# A nanobody against a T9SS type A sorting domain-containing protein

The target is a T9SS type A sorting domain-containing protein from Chitinophagaceae.

Target sequence: MINEVLVNPDPFTNAFTLEINCNQNLHAIVRLINAEDRIVKLFSWYLLKGANITSIEDISSTVGGKCRLDVINQDGTLLHTIDVTQSN

Starting nanobody, numbered sequentially like the target: QVQLQESGGGLVQAGGSLRLSCVASGRTSRLDFMVWFRQAPGKERKFVAAIDDDYKVYAESVKGRFTISRDNAKNTVHLQMNSLKPEDTAVYYCHSDDYSTGEVYWGKGTQVTVSS

Folding the sequences together gives this model.
């Protein structure tokens, strides 16, 4: 379902561009979890086959460090997870 | 080990309202992320709404009609369903995962039936 998830820049400070490449249309739930295991972004996205690009902005940071970005299918299945790094 | 129990389902006429509850019990060190899913007969399970401390997310089909909320004690999540339509007929499931450990929890579901 998901071929690739790209974050630019990585490390990021308070924003990044998110690209999700998928081989079919799907409804996704996207969550960004910070280094303290707290969700700091949570949204739904109807992904079209091919490249899907959006900006994630205003990402607050109290700690910086290793974050995790999860892509969840509308049926609750975890489709993809990547580590990304937040700079202070 | 966490157990999730849904309640509040039933039969209601189109245009009516229901309020679902999901109670978490057991060892609940971090149940911050809670999700409602639904599954109509013969269909795949679909996302309805999710809540975390500062965030609420809704499927497009329920925006403006459904509201997810959490009690002050944080062990109970509600789904207020207004302006119900026959297409909302499904078994509604409560779901959580502990993303620090990877453990996944599902309730047994509660039936919602909306008659025209």

All structures and binding outcomes here are computed by a model, not measured.

## CDR3, CDR2 and the target's D37–I39 loop

What the Y99D variant does to predicted binding, relative to the starting design that serves as the reference, is reduce it. In CDR3, Y99 lies against the target's I33, D37 and I39 and hydrogen bonds to the D37 backbone. The model cannot place the variant reliably, but a carboxylate plausibly suits neither the isoleucines nor the acidic neighbour.

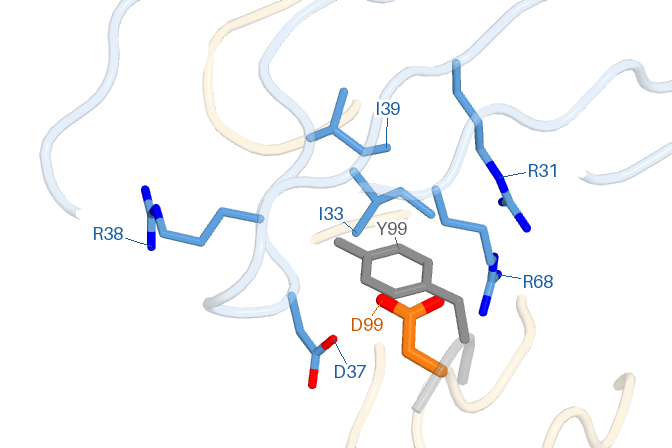
Y99D laid onto the earlier design's pose, with the old side chain gray, the new one orange and target residues, including I33, D37 and I39, blue. In every panel, a dashed line is a polar contact in that particular model; some don't hold up in repeat predictions, and the text doesn't count them.

For D52Y, in CDR2, the model expects binding to rise sharply. The aspartate touches only the target's I39, while tyrosine rests against both R38 and I39 and hydrogen bonds to the I39 backbone. The binder's Y55 gives up its own contact with I39. This variant becomes the reference.

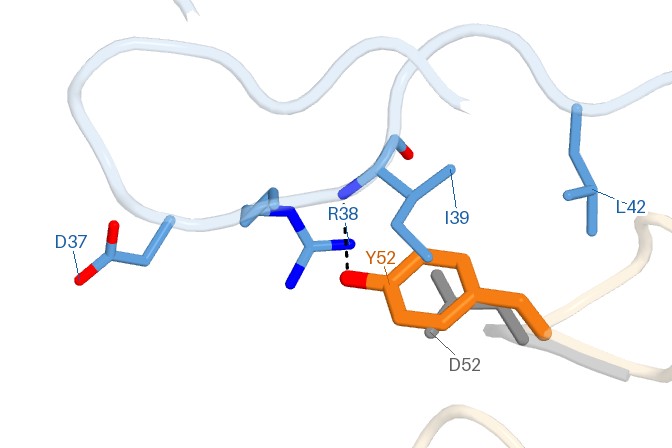
D52Y beside the target's R38 and I39.

If Y99L is introduced, the predicted verdict is improved binding. Leucine keeps the contact with the target's I39 but gives up tyrosine's reach to R31, I33 and D37. The binder's S100 now meets D37, while its R30 loses a hydrogen bond to that residue's backbone. Taken with Y99D, this suggests that a hydrophobic side chain matters more here than a broad footprint. Y99L is carried forward.

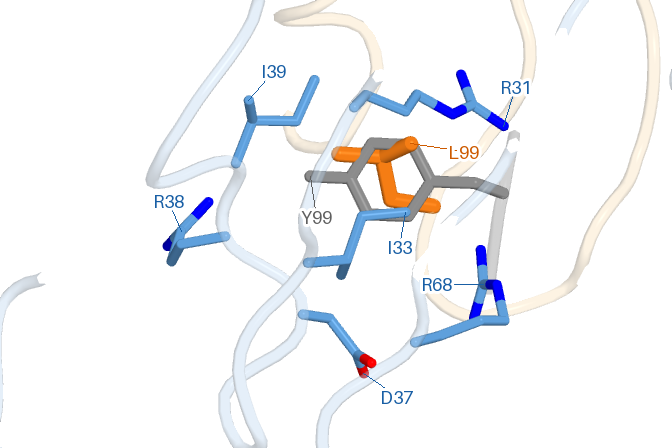
Y99L with the target's R31, I33, D37 and I39.

## CDR2 and the target's R38–S44 stretch

The binder carrying Y52M falls far short of the reference in predicted binding. Methionine still touches the target's I39, but the backbone hydrogen bond and the R38 contact disappear. The binder's R30 regains its bond to the target's D37 backbone, yet also comes close to R38, a like charge. Y52 stays.

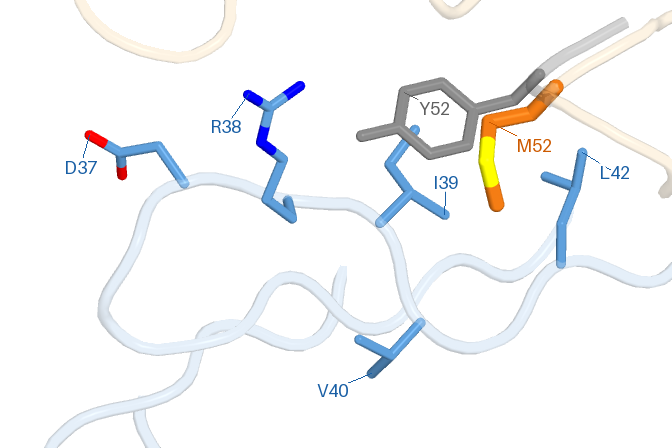
Y52M near the target's R38 and I39.

Y52L makes the nanobody bind the target far worse, according to the model. Leucine has neither the ring nor the hydroxyl of the tyrosine it replaces, but no dependable pose emerges to show what happens at the interface.

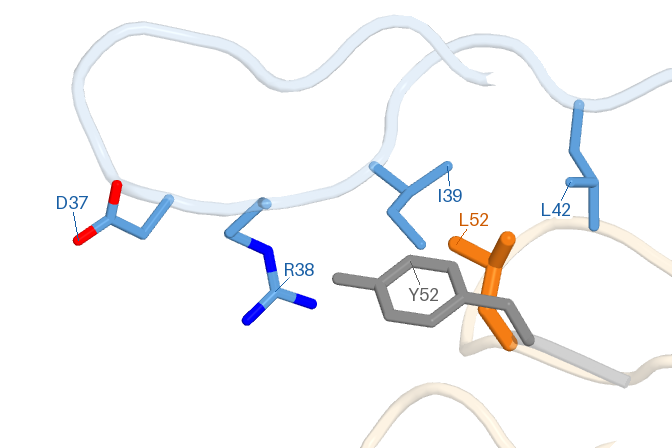
Y52L with the target's R38, I39 and L42.

The computed outcome of Y52W for engagement of the target is a large loss. Tryptophan keeps the hydrogen bond to the target's I39 backbone and reaches L42, but leaves R38. The binder's Y55 also parts from target V40, and its F47 from target Q74. The larger ring may shift the nanobody, so aromatic character and a hydrogen bond do not appear sufficient.

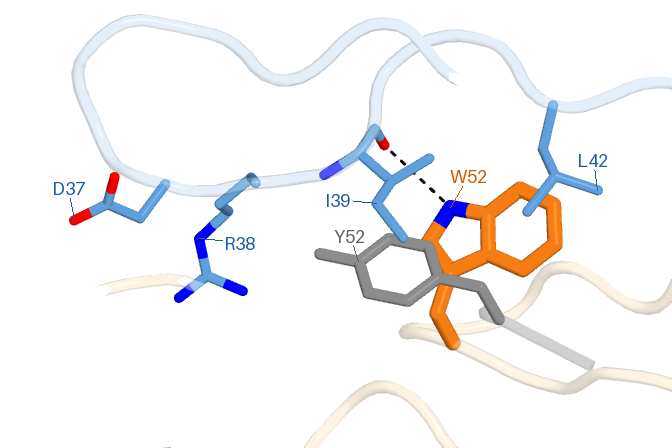
Y52W beside the target's R38, I39 and L42.

What Y58N does to predicted binding is essentially nothing. Tyrosine and asparagine both only graze the target's S44, so this CDR2 position probably contributes little. The reference keeps Y58.

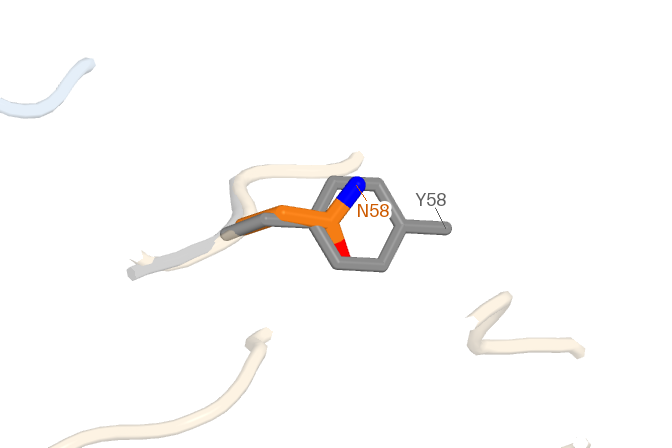
Y58N, with no target residue close enough to draw.

For Y55L, the model expects binding to rise. In CDR2, Y55 lies along the target's V40, K41 and L42 and hydrogen bonds to the V40 backbone. Leucine gives up that bond and settles against I39 and L42, hydrophobic partners that probably suit it well. The binder's framework K46 also gains contact with target Q74, while its S100 eases away from target D37. Y55L joins the reference.

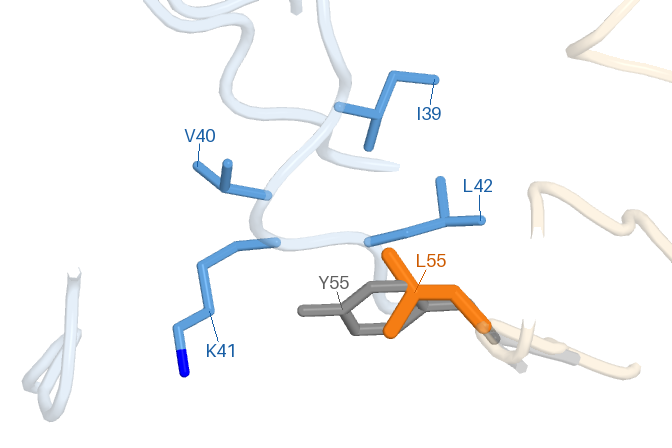
Y55L along the target's I39, V40, K41 and L42.

## CDR3 and CDR1 around the target's D37 and I39

If S100R is introduced, the forecast for binding is no appreciable change. The CDR3 serine only brushes the target's D37. Arginine makes fuller contact, but despite the opposite charges no salt bridge appears. S100 is retained.

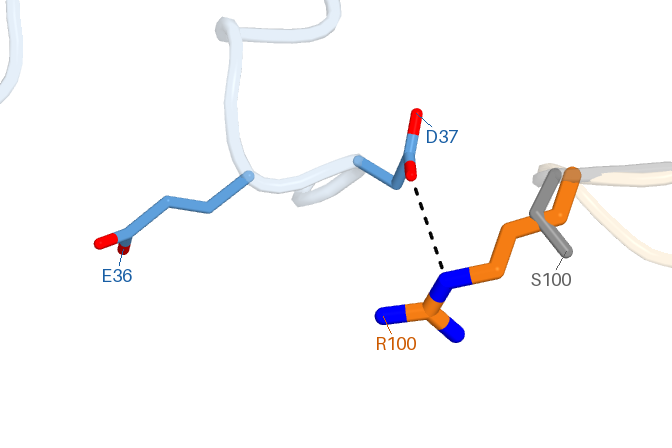
S100R near the target's E36 and D37.

The binder carrying R30S roughly matches the reference in predicted binding. By this stage the CDR1 arginine has no lasting contact with the target, and serine makes none either, so there is probably little to lose. R30 stays.

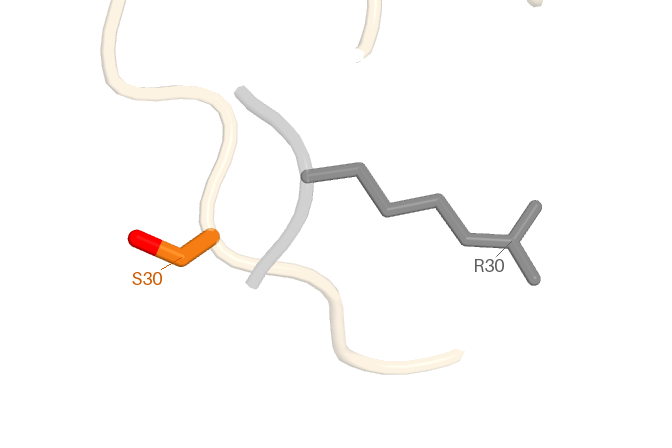
R30S, with no target residue near enough to be shown.

F33D is predicted to make the nanobody bind far worse. In CDR1, F33 covers the target's I39 and L42, whereas aspartate holds no consistent contact. Replacing the ring with a short, charged group likely leaves this hydrophobic patch poorly covered.

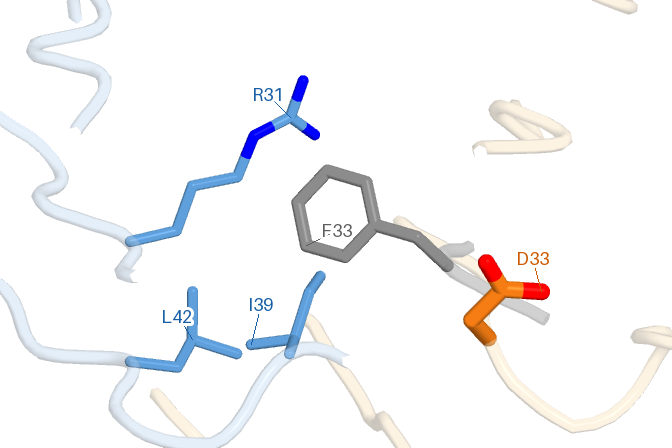
F33D facing the target's I39 and L42.

The modelled outcome of S100T for target engagement is about no change. Threonine hydrogen bonds to the target's D37, which serine hardly reaches. As with arginine, the extra contact brings no clear benefit, perhaps because water competes for this polar partner. The reference is unchanged.

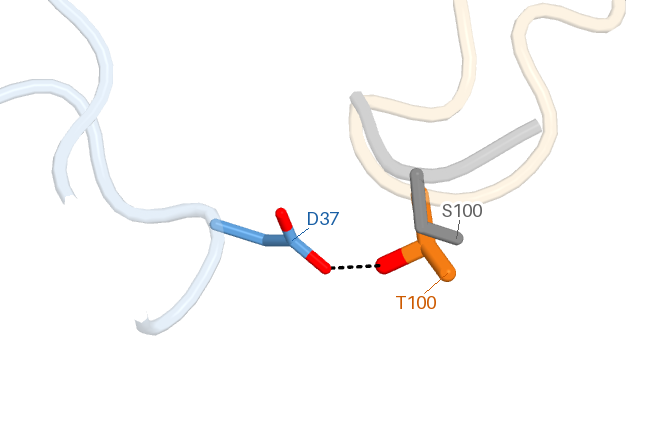
S100T beside the target's D37.

## CDR2 at the target's R38 and I39

What Y52L does to predicted binding, now in a reference that contains L55, is reduce it greatly. Leucine contacts the target's I39 and L42 but lacks tyrosine's R38 contact and backbone hydrogen bond. The binder's E44 also approaches the target's D75, another negative charge. Hydrophobic contact is evidently no guarantee at position 52.

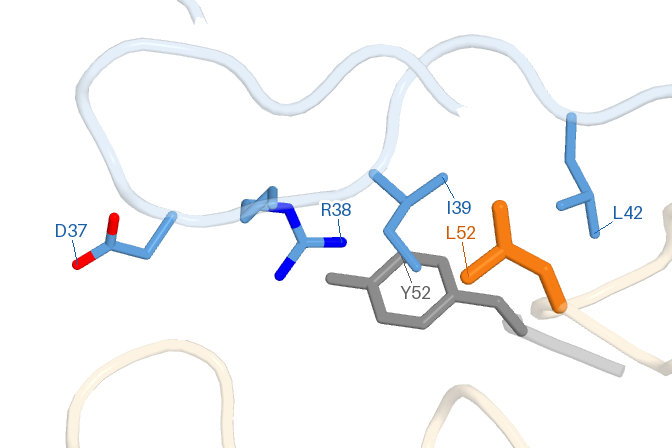
Y52L with the target's R38, I39 and L42.

For Y52E, the model expects binding to fall steeply. Glutamate might seem a natural partner for the target's R38, yet it forms no salt bridge and touches only I39, without the hydrogen bond. Like the starting aspartate, it puts a charge against a hydrophobic side chain, which may be costly.

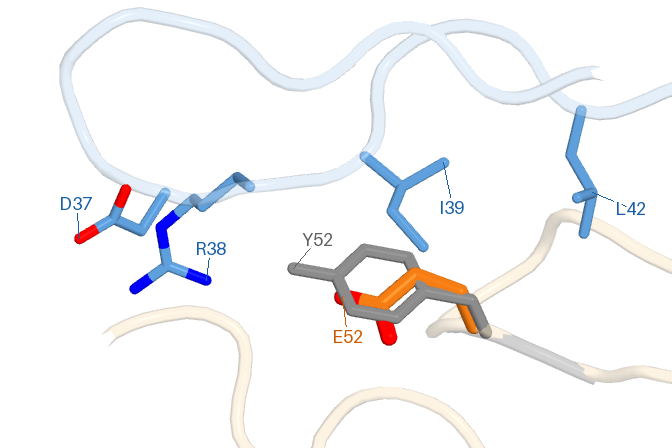
Y52E near the target's R38 and I39.

## The target's R31 and neighbouring I39

If D97N is introduced, the computed verdict is impaired binding. In CDR3, D97 forms a salt bridge with the target's R31. Asparagine is nearly the same shape and still hydrogen bonds to R31, so the missing negative charge is the likely cause.

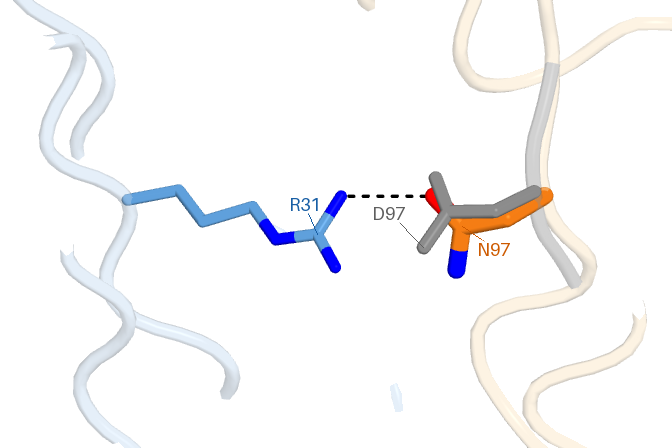
D97N opposite the target's R31.

The binder carrying F33H is predicted to underperform the reference by a wide margin. Histidine touches the target's I39 and hydrogen bonds to R31, but loses L42, and the binder's Y52 no longer bonds to the I39 backbone. Together with F33D, this suggests that polar chemistry is a poor replacement for the phenyl ring.

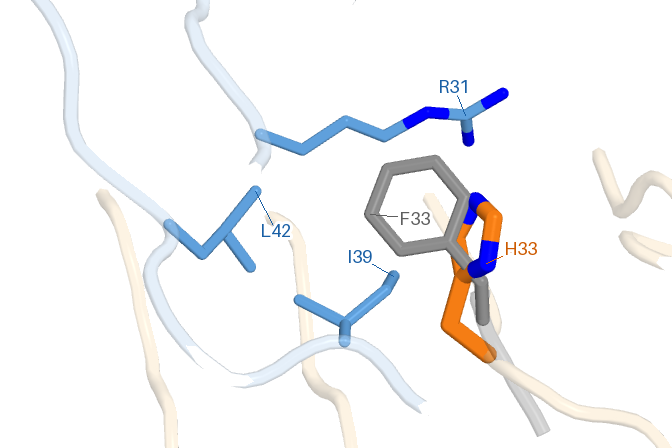
F33H among the target's R31, I39 and L42.

D97G makes the nanobody a far worse binder in the prediction, and its placement on the target is uncertain. Glycine has no side chain to offer the target's R31 and may also loosen CDR3, which could explain a larger loss than with asparagine. D97 is kept.

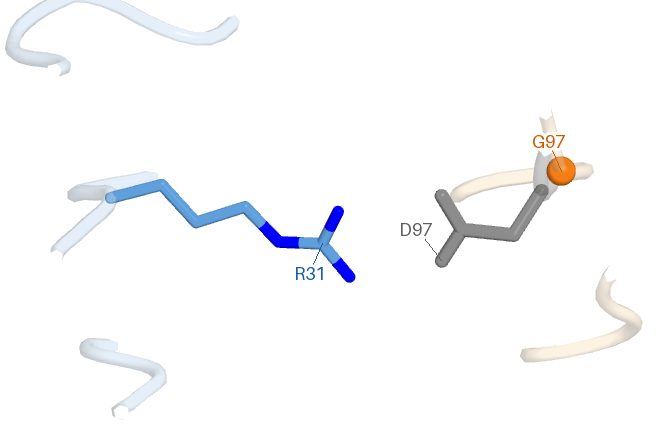
D97G with the target's R31.

## CDR2 at the target's I39

The predicted outcome of Y52Q for target engagement is a large loss. Glutamine preserves both the contact with the target's I39 and the hydrogen bond to its backbone, but not the contact with R38. The binder's D32 gains a salt bridge to R38, which evidently does not compensate.

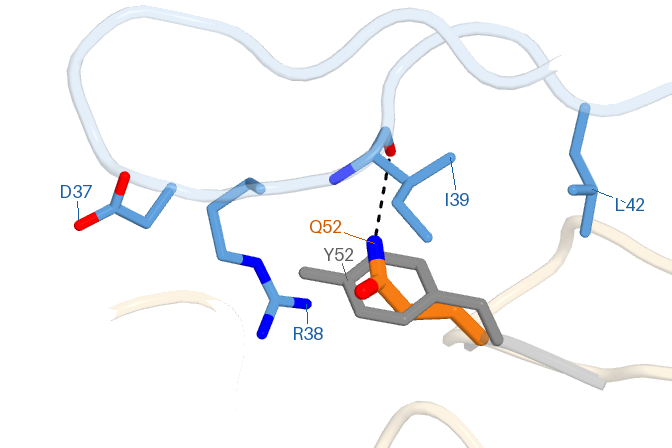
Y52Q beside the target's R38 and I39.

What Y52A does to predicted binding is essentially nothing. Alanine touches only the target's I39, while the binder's F33 gains contact with target I72 and its L55 with target V40 and K41. Tyrosine's hydrogen bond and R38 contact therefore cannot be indispensable. A small side chain may let the neighbouring residues settle, but the contacts do not explain why alanine holds level when the other replacements lose so much. Y52 stays in the reference.

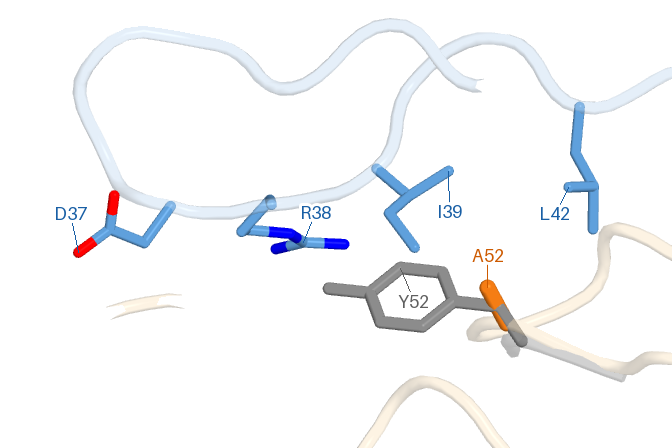
Y52A near the target's R38, I39 and L42.

## The whole interface

The best design carries D52Y/Y55L/Y99L. It is predicted to bind far better than the starting nanobody, and its interface is modelled with confidence.

Final sequence: QVQLQESGGGLVQAGGSLRLSCVASGRTSRLDFMVWFRQAPGKERKFVAAIYDDLKVYAESVKGRFTISRDNAKNTVHLQMNSLKPEDTAVYYCHSDDLSTGEVYWGKGTQVTVSS

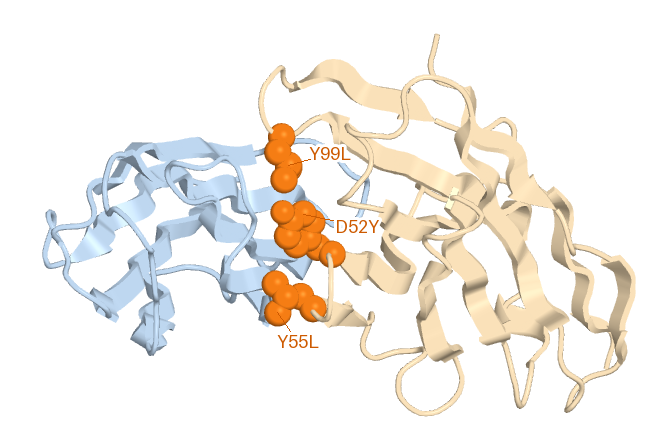
The whole final complex, with the target pale blue, the binder pale orange and the side chains that differ from the start as orange spheres.

The predictions favor hydrophobic cover for the target's I39 and L42. The binder's F33 and L55 touch both, and its L99 adds to I39. Leucine is preferred over tyrosine at binder positions 55 and 99, even with fewer hydrogen bonds. Position 52 favors tyrosine, lying against the target's R38 and I39, with alanine the only comparable alternative tried. Position 97 favors a negative charge facing the target's R31.

Other contacts persist in the final model but are untested by mutation. The binder's D53 pairs with target R38, and its V57 lies along target L42, F43 and S44. Framework residues F37, R45 and F47 engage the target's Q74–G76 loop, and F47 also touches target I29.

Binder positions 30, 58 and 100 tolerate the mutations tried without predicted gain. The predictions argue against aspartate or histidine at 33, aspartate at 99, removing the charge at 97, and aspartate, glutamate, glutamine, methionine, leucine or tryptophan at 52.